Biochemist: Which surface of the target does the binder cover?

Structural biologist: A mostly helical face of an EthD family reductase from Chloroflexota, along with a little of the neighbouring strands. The binder is a nanobody, numbered sequentially along its chain. All the structures and binding effects we discuss are inferred by computation, not observed.

Biochemist: The target sequence is: MIKFMVMFRQPENAERFENTYQDFLALVERIPDIRRRQVVHGTGSPGGAPMYYRILEIYFDSQDIMEESLKSDAGQEAGAELYRLPKDSFELLYGDVYEEDGGSTPTAEPADAPAESSAEPAEEAQAGAVKASSAD

The starting nanobody, our first baseline, is: EVQLVESGGGLVQPGGSLRLSCTASGMIASIQGMGWYRQAPGNQRELAATIFSRGGINYADSVKGRFTISRDKNTVYLQMNSLKPEDTAVYYCHLVTASFLDGEKIYWGQGTQVTVSS

The predicted pose of the binder on its target:
């Protein structure tokens, strides 16, 4: 799984940024094959105001899918809208996503983990969730 | 590949006029702006005029009121009136594009010579 990140720095005018950001998001919503989107609102950092005001995270199943999706007409429109913002007001990054357990000792957990460990007839569901039914 | 093809340069007398054109071709991402830079012998390349896709036009002070930039799709024009010997330079077409994958890209034409001589 791959993640494309748009990291917005603190805007000089928050209201103007929010209006532009909403127009940008409307175009992002039209990009094909997005697995999911997350938005981080910077609320603080140790020692003061956070460097990033907002982070948009866009997930794709693979780099090839991401590249095709971002080259689409919808992807091109969204990219053009992004670059209407001041040049030094955002940063772009993409990279592989590896999901790891939260703590040093994982607890036994329900099957509602992230989508890639779904209750698909594949593994967890077959491992006996359904068959162990009522008796267990 | 993106390519820029300039035309319209030449030799003209002082007070004369020329019109430059530049067409961008190839696989072009979203155009952010187009324009013209110029370079006289022994000098650095300097802005003459730029036109932004969201609107807005910027002229160098030395050409304001004499040069007019305009754009039609992938073609940019520079109408140069009341030409002076100090306008003698190679004029370079300038294209800025932007996209998610490629970021901001800057492209230059091969240059077209403008010579203003009596």

In the first trial, the nanobody's CDR3 takes Ser99 to Arg, Phe100 to Tyr and Gly103 to Tyr. How does that variant bind compared with the baseline?

Structural biologist: It is predicted to bind far more weakly, with no reliable pose. In the baseline, Phe100 nestles among the target's Phe4, Phe24, Leu70, Ala78, Gly79 and Leu82. Ser99 only grazes the target's Gln76 and Tyr83, and Gly103 grazes Tyr83. All three positions grow at once, so none can be singled out.

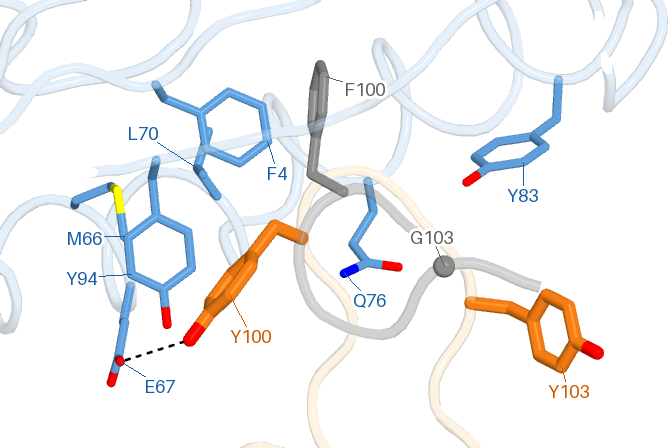
Phe100 to Tyr and Gly103 to Tyr near the target's Phe4, Leu70 and Tyr83, with old side chains in gray, new ones in orange and target residues in blue. Throughout, dashed lines are the polar contacts of just the one model drawn; the text counts only contacts that most of the models share.

Biochemist: I'm tempted to drop the trial combining Ser30 to Tyr, Phe100 to Tyr and Glu104 to Leu. Would I miss a better binder?

Structural biologist: No, predicted binding falls steeply, and the variant has no dependable placement. Ser30, in CDR1, lightly touches the target's Gln76 and Ala80, while Glu104, in CDR3, forms a salt bridge with its Lys87. Leucine cannot make that bridge, but tyrosine at 100, shared with the previous trial, is also a suspect.

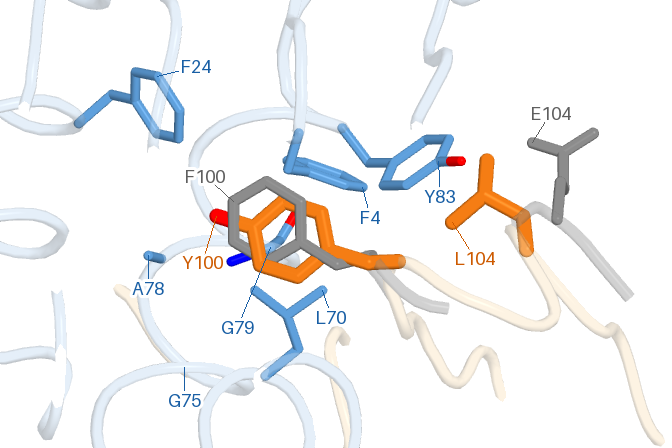
Phe100 to Tyr and Glu104 to Leu, with the target's Phe4, Phe24, Leu70 and Tyr83.

Biochemist: Does Gly103 to Ser alone improve binding?

Structural biologist: No, it makes predicted binding much worse, and no convincing complex emerges. Glycine's faint contact with the target's Tyr83 hardly explains that. Glycine allows backbone angles that other residues find costly, so CDR3 may need it to turn properly, or there may be no room for a side chain.

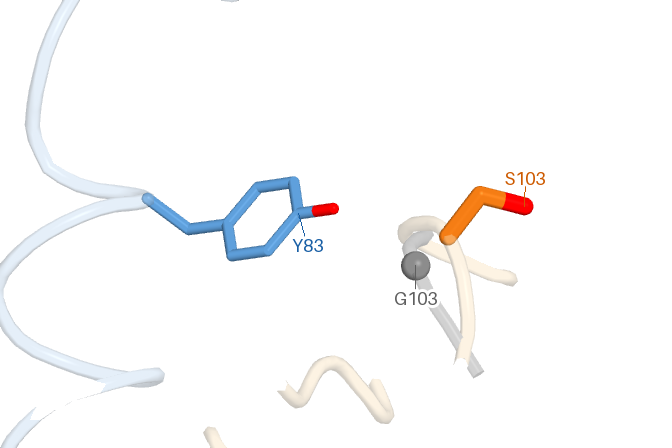
Gly103 to Ser beside the target's Tyr83.

Biochemist: Describe how the Phe100 to Lys variant compares with the baseline.

Structural biologist: Its computed binding is far weaker, and its position is uncertain. The phenyl ring fills a hydrophobic pocket on the target. Lysine would give up that broad, flat surface and bring a charge among nonpolar groups, probably at a high cost in lost hydration.

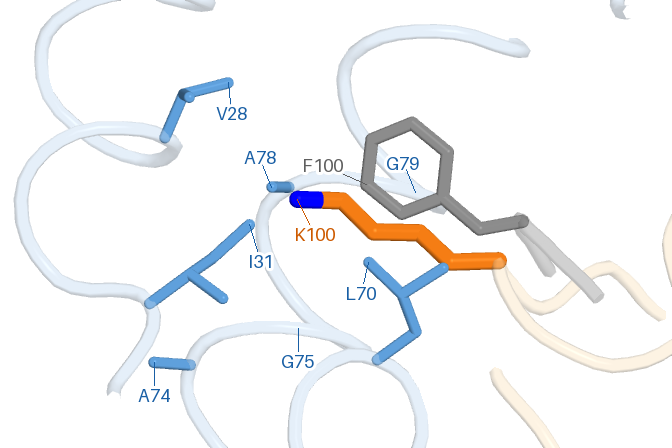
Phe100 to Lys, laid onto the baseline's pose, with the target's Val28, Ile31, Leu70 and Ala78.

Biochemist: If I skip Phe100 to Tyr on its own, do I overlook a better binder?

Structural biologist: No, expected binding drops sharply, again without a trustworthy pose. Tyrosine adds only a hydroxyl, but that needs space and a hydrogen-bond partner, and the pocket around the target's Phe4, Phe24 and Leu70 may offer neither. This substitution could by itself account for the first two trials.

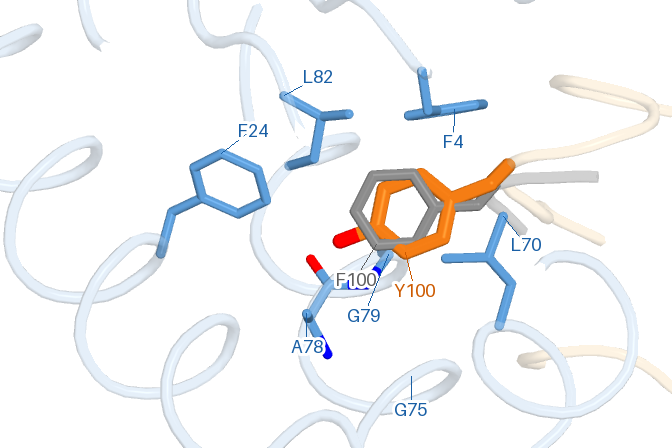
Phe100 to Tyr among the target's Phe4, Phe24, Leu70 and Leu82.

Biochemist: Do Ala29 to Val, Ser99 to Phe and Leu101 to Tyr together improve binding?

Structural biologist: No, the prediction is much worse, with no settled pose. Leu101, in CDR3, normally lies against the target's Glu67, Leu70 and Lys71, while Ala29 in CDR1 and Ser99 both skim its Gln76. Larger side chains might crowd the helical surface, but I can't say which matters.

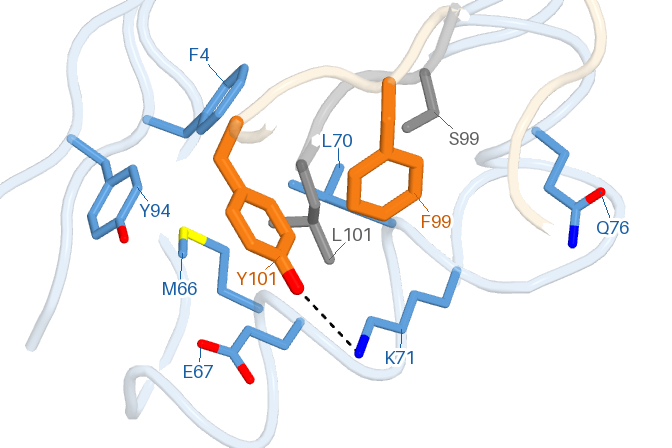
Leu101 to Tyr and Ser99 to Phe, with the target's Glu67, Leu70, Lys71 and Gln76.

Biochemist: How does the Ala98 to Leu variant bind relative to the baseline?

Structural biologist: Far more weakly in the model, which cannot place it with confidence. Ala98, in CDR3, rests its methyl group on the target's Tyr83. Leucine is hydrophobic too, so size is the likely problem: it may hold the loop away from the target.

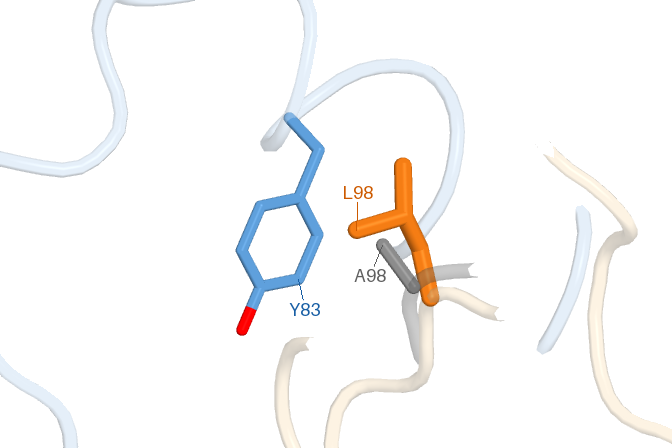
Ala98 to Leu next to the target's Tyr83.

Biochemist: Suppose I drop the trial with Ser99 to Lys, Phe100 to Tyr and Gly103 to Asp. Am I passing up a better binder?

Structural biologist: No, predicted binding declines heavily and the pose is unresolved. The variant alters both the ring that fills the target's pocket and the glycine beside its Tyr83. Single substitutions at either position already fare badly, so we learn little about lysine at 99.

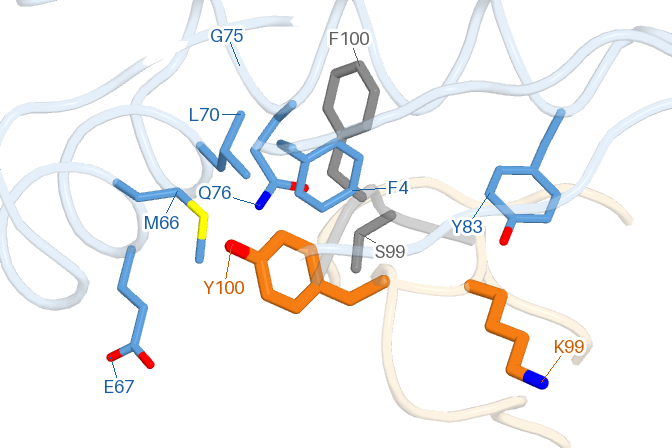
Phe100 to Tyr and Ser99 to Lys, laid onto the baseline's pose, with the target's Phe4, Leu70, Gln76 and Tyr83.

Biochemist: Does Glu104 to Pro improve binding?

Structural biologist: Yes, it is predicted to, and this variant becomes the baseline. The salt bridge to the target's Lys87 goes, and proline lies against its Tyr83 instead. The nanobody's Ala29 also gains firmer contact with the target's Gln76. Proline stacks well on aromatic rings and restricts the backbone, so it may steady CDR3. Surface salt bridges compete with water, and this one may have been worth little.

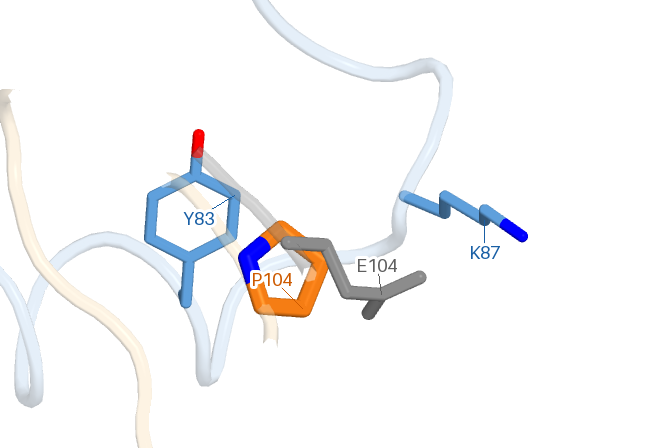
Glu104 to Pro, with the target's Tyr83 and Lys87.

Biochemist: Describe how the nanobody's Ile31 to Ala compares with that new baseline.

Structural biologist: It is predicted to bind more tightly, so Ala31 is carried forward with Pro104. In CDR1, the isoleucine has no consistent contact with the target, and alanine just brushes the target's Ala80. That is too little to explain the gain, though a smaller residue might let the loop sit more comfortably.

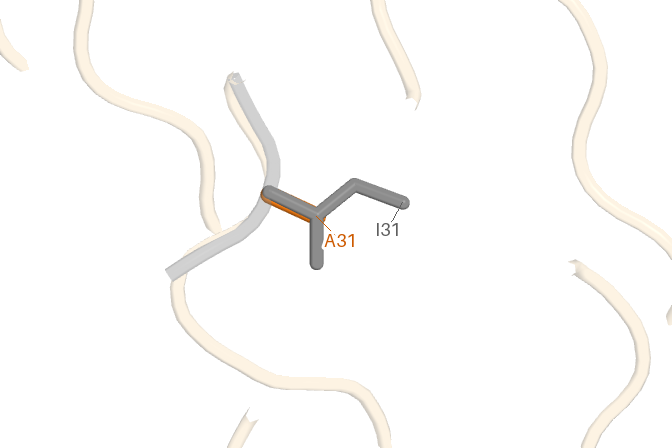
Ile31 to Ala in the nanobody, with no target residue close enough to be drawn.

Biochemist: Would leaving out Gln32 to Ile mean missing a better binder?

Structural biologist: No, computed binding is about the same, so the baseline stays. Gln32, in CDR1, hydrogen-bonds to the backbone of the target's Ala80, whereas isoleucine makes nonpolar contact with that residue. The backbone hydrogen bonds that the baseline's Ala29 and Ser30 make to the target's Gln76 also disappear. The new packing seems roughly to offset the lost polar contacts.

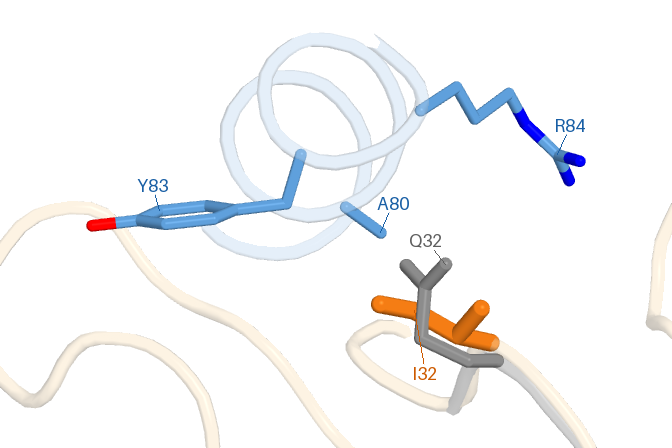
Gln32 to Ile, with the target's Ala80, Tyr83 and Arg84.

Biochemist: Is binding improved by Ala29 to Leu, Ser30 to Arg and Arg54 to His?

Structural biologist: No, it is predicted to be far worse. Arg30 gains a salt bridge with the target's Glu77, but position 30 loses its backbone hydrogen bond to Gln76. Ala29 sits snugly on the target's Asp73 and Gln76, whereas leucine scarcely reaches Gln76 and loses its backbone hydrogen bond too. In CDR2, Arg54 pairs with the target's Glu81 and leans on Arg84 despite their like charges, and histidine keeps neither contact. Even a backbone-to-backbone hydrogen bond from the nanobody's Ala98 to the target's Ala80 is lost. That suggests the whole binder seats less well, though no one substitution can be blamed.

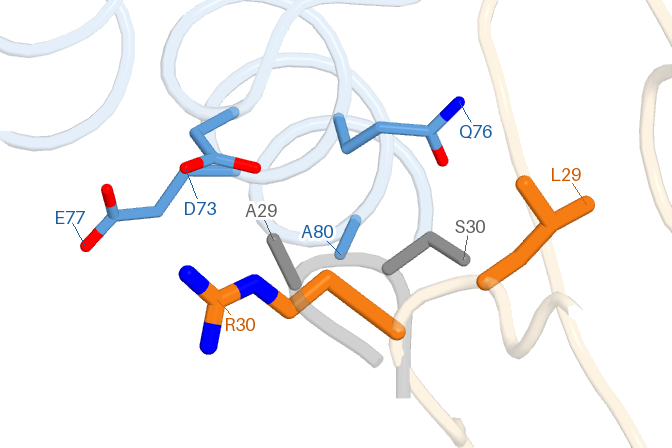
Ser30 to Arg and Ala29 to Leu, with the target's Asp73, Gln76, Glu77 and Ala80.

Biochemist: How does the variant with Ser30 to Ala, Gln32 to Ile and Ser99 to Thr compare?

Structural biologist: It is expected to bind more tightly than the baseline, and all three substitutions are carried forward. Ala30 still rests on the target's Gln76, although the backbone hydrogen bonds from positions 29 and 30 are gone. Ile32 again trades a hydrogen bond for packing on the target's Ala80. Thr99, like serine, only grazes its Gly79 and Tyr83. Since Ile32 alone is neutral, the gain presumably involves Ala30, Thr99 or the combination, but the contacts don't tell us which.

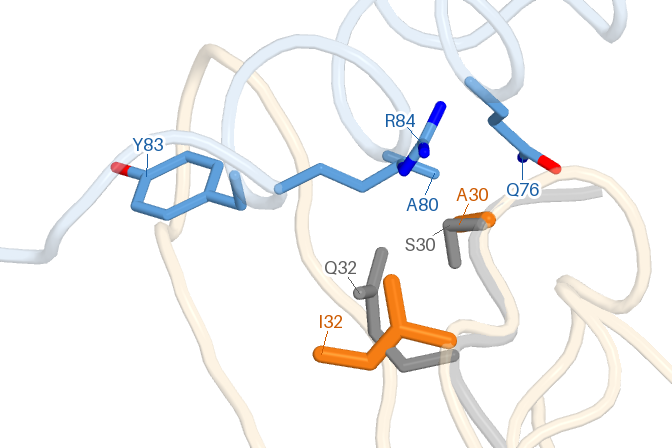
Ser30 to Ala and Gln32 to Ile, with the target's Gln76, Ala80, Tyr83 and Arg84.

Biochemist: I could drop the trial with Gly33 to Ala, Arg54 to Tyr and Ile106 to Arg. Would that cost me a better binder?

Structural biologist: No, predicted binding is roughly unchanged, and we keep the baseline. Positions 33 in CDR1 and 106 in CDR3 make no lasting target contact before or after. Tyr54 gives up the salt bridge with the target's Glu81, but stays against its Arg84 without the charge repulsion. Those effects may cancel, although the other two substitutions could mask a difference.

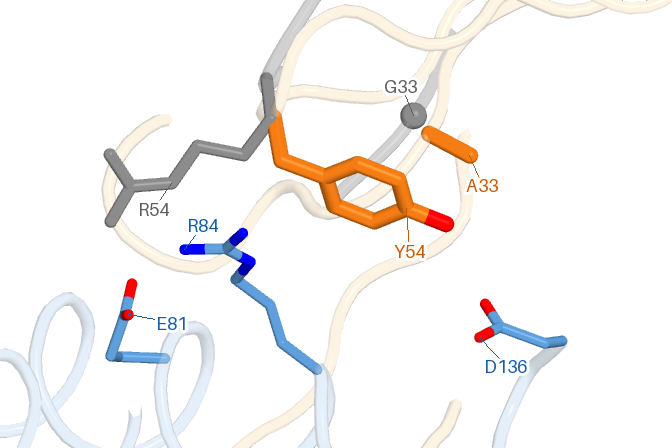
Arg54 to Tyr and Gly33 to Ala, with the target's Glu81 and Arg84.

Biochemist: Do Ala29 to Tyr, Ala30 to Gln and Pro104 to Tyr improve binding?

Structural biologist: No, modelled binding is much poorer, with no credible pose. In the baseline, both alanines touch the target's Gln76, Ala29 also touches Asp73, and Pro104 lies on Tyr83. Extra bulk could disturb either patch, and losing proline could loosen CDR3, but this trial can't separate those possibilities.

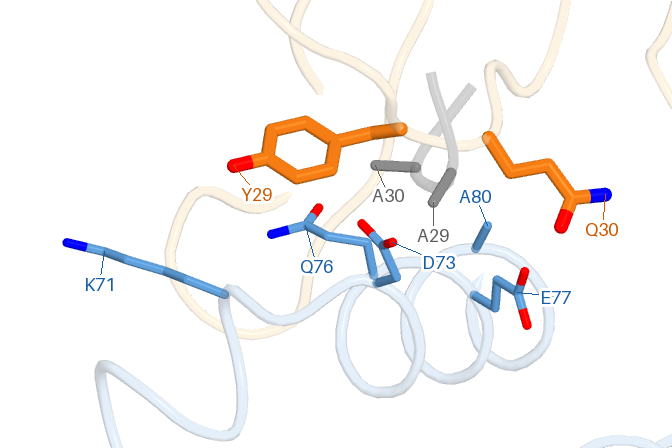
Ala29 to Tyr and Ala30 to Gln, with the target's Asp73, Gln76 and Glu77.

Biochemist: Which design comes out best overall?

Structural biologist: The one carrying Ser30 to Ala, Ile31 to Ala, Gln32 to Ile, Ser99 to Thr and Glu104 to Pro. It is predicted to bind far better than the starting nanobody, with moderate confidence in the modelled interface.

Its sequence is: EVQLVESGGGLVQPGGSLRLSCTASGMIAAAIGMGWYRQAPGNQRELAATIFSRGGINYADSVKGRFTISRDKNTVYLQMNSLKPEDTAVYYCHLVTATFLDGPKIYWGQGTQVTVSS

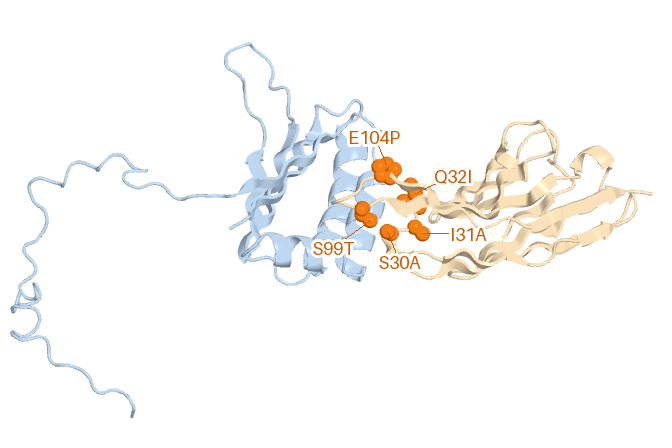
The whole final complex, with the target in pale blue, the nanobody in pale orange and the side chains that differ from the start as orange spheres.

Biochemist: So what does this target want from a binder?

Structural biologist: The predictions favor a hydrophobic anchor surrounded by compact side chains. In CDR3, that means phenylalanine at 100 in the pocket by the target's Phe4, Phe24, Leu70 and Leu82, with Leu101 alongside, though Leu101 is never varied alone. Around the target's Tyr83, they favor alanine at 98, glycine at 103 and proline at 104. In CDR1 they favor alanine at 31 and, less certainly, small residues at 29 and 30 against the target's Gln76. Position 32 accepts glutamine or isoleucine at the target's Ala80, and position 54 appears to accept arginine or tyrosine against its Arg84.

They argue against a hydroxyl or a charge at 100, extra bulk at 98 and even a small side chain at 103. Every variant that enlarges 29 or 30 also fares badly, though always in company with other substitutions. At this surface, close fit seems to count for more in the predictions than salt bridges do.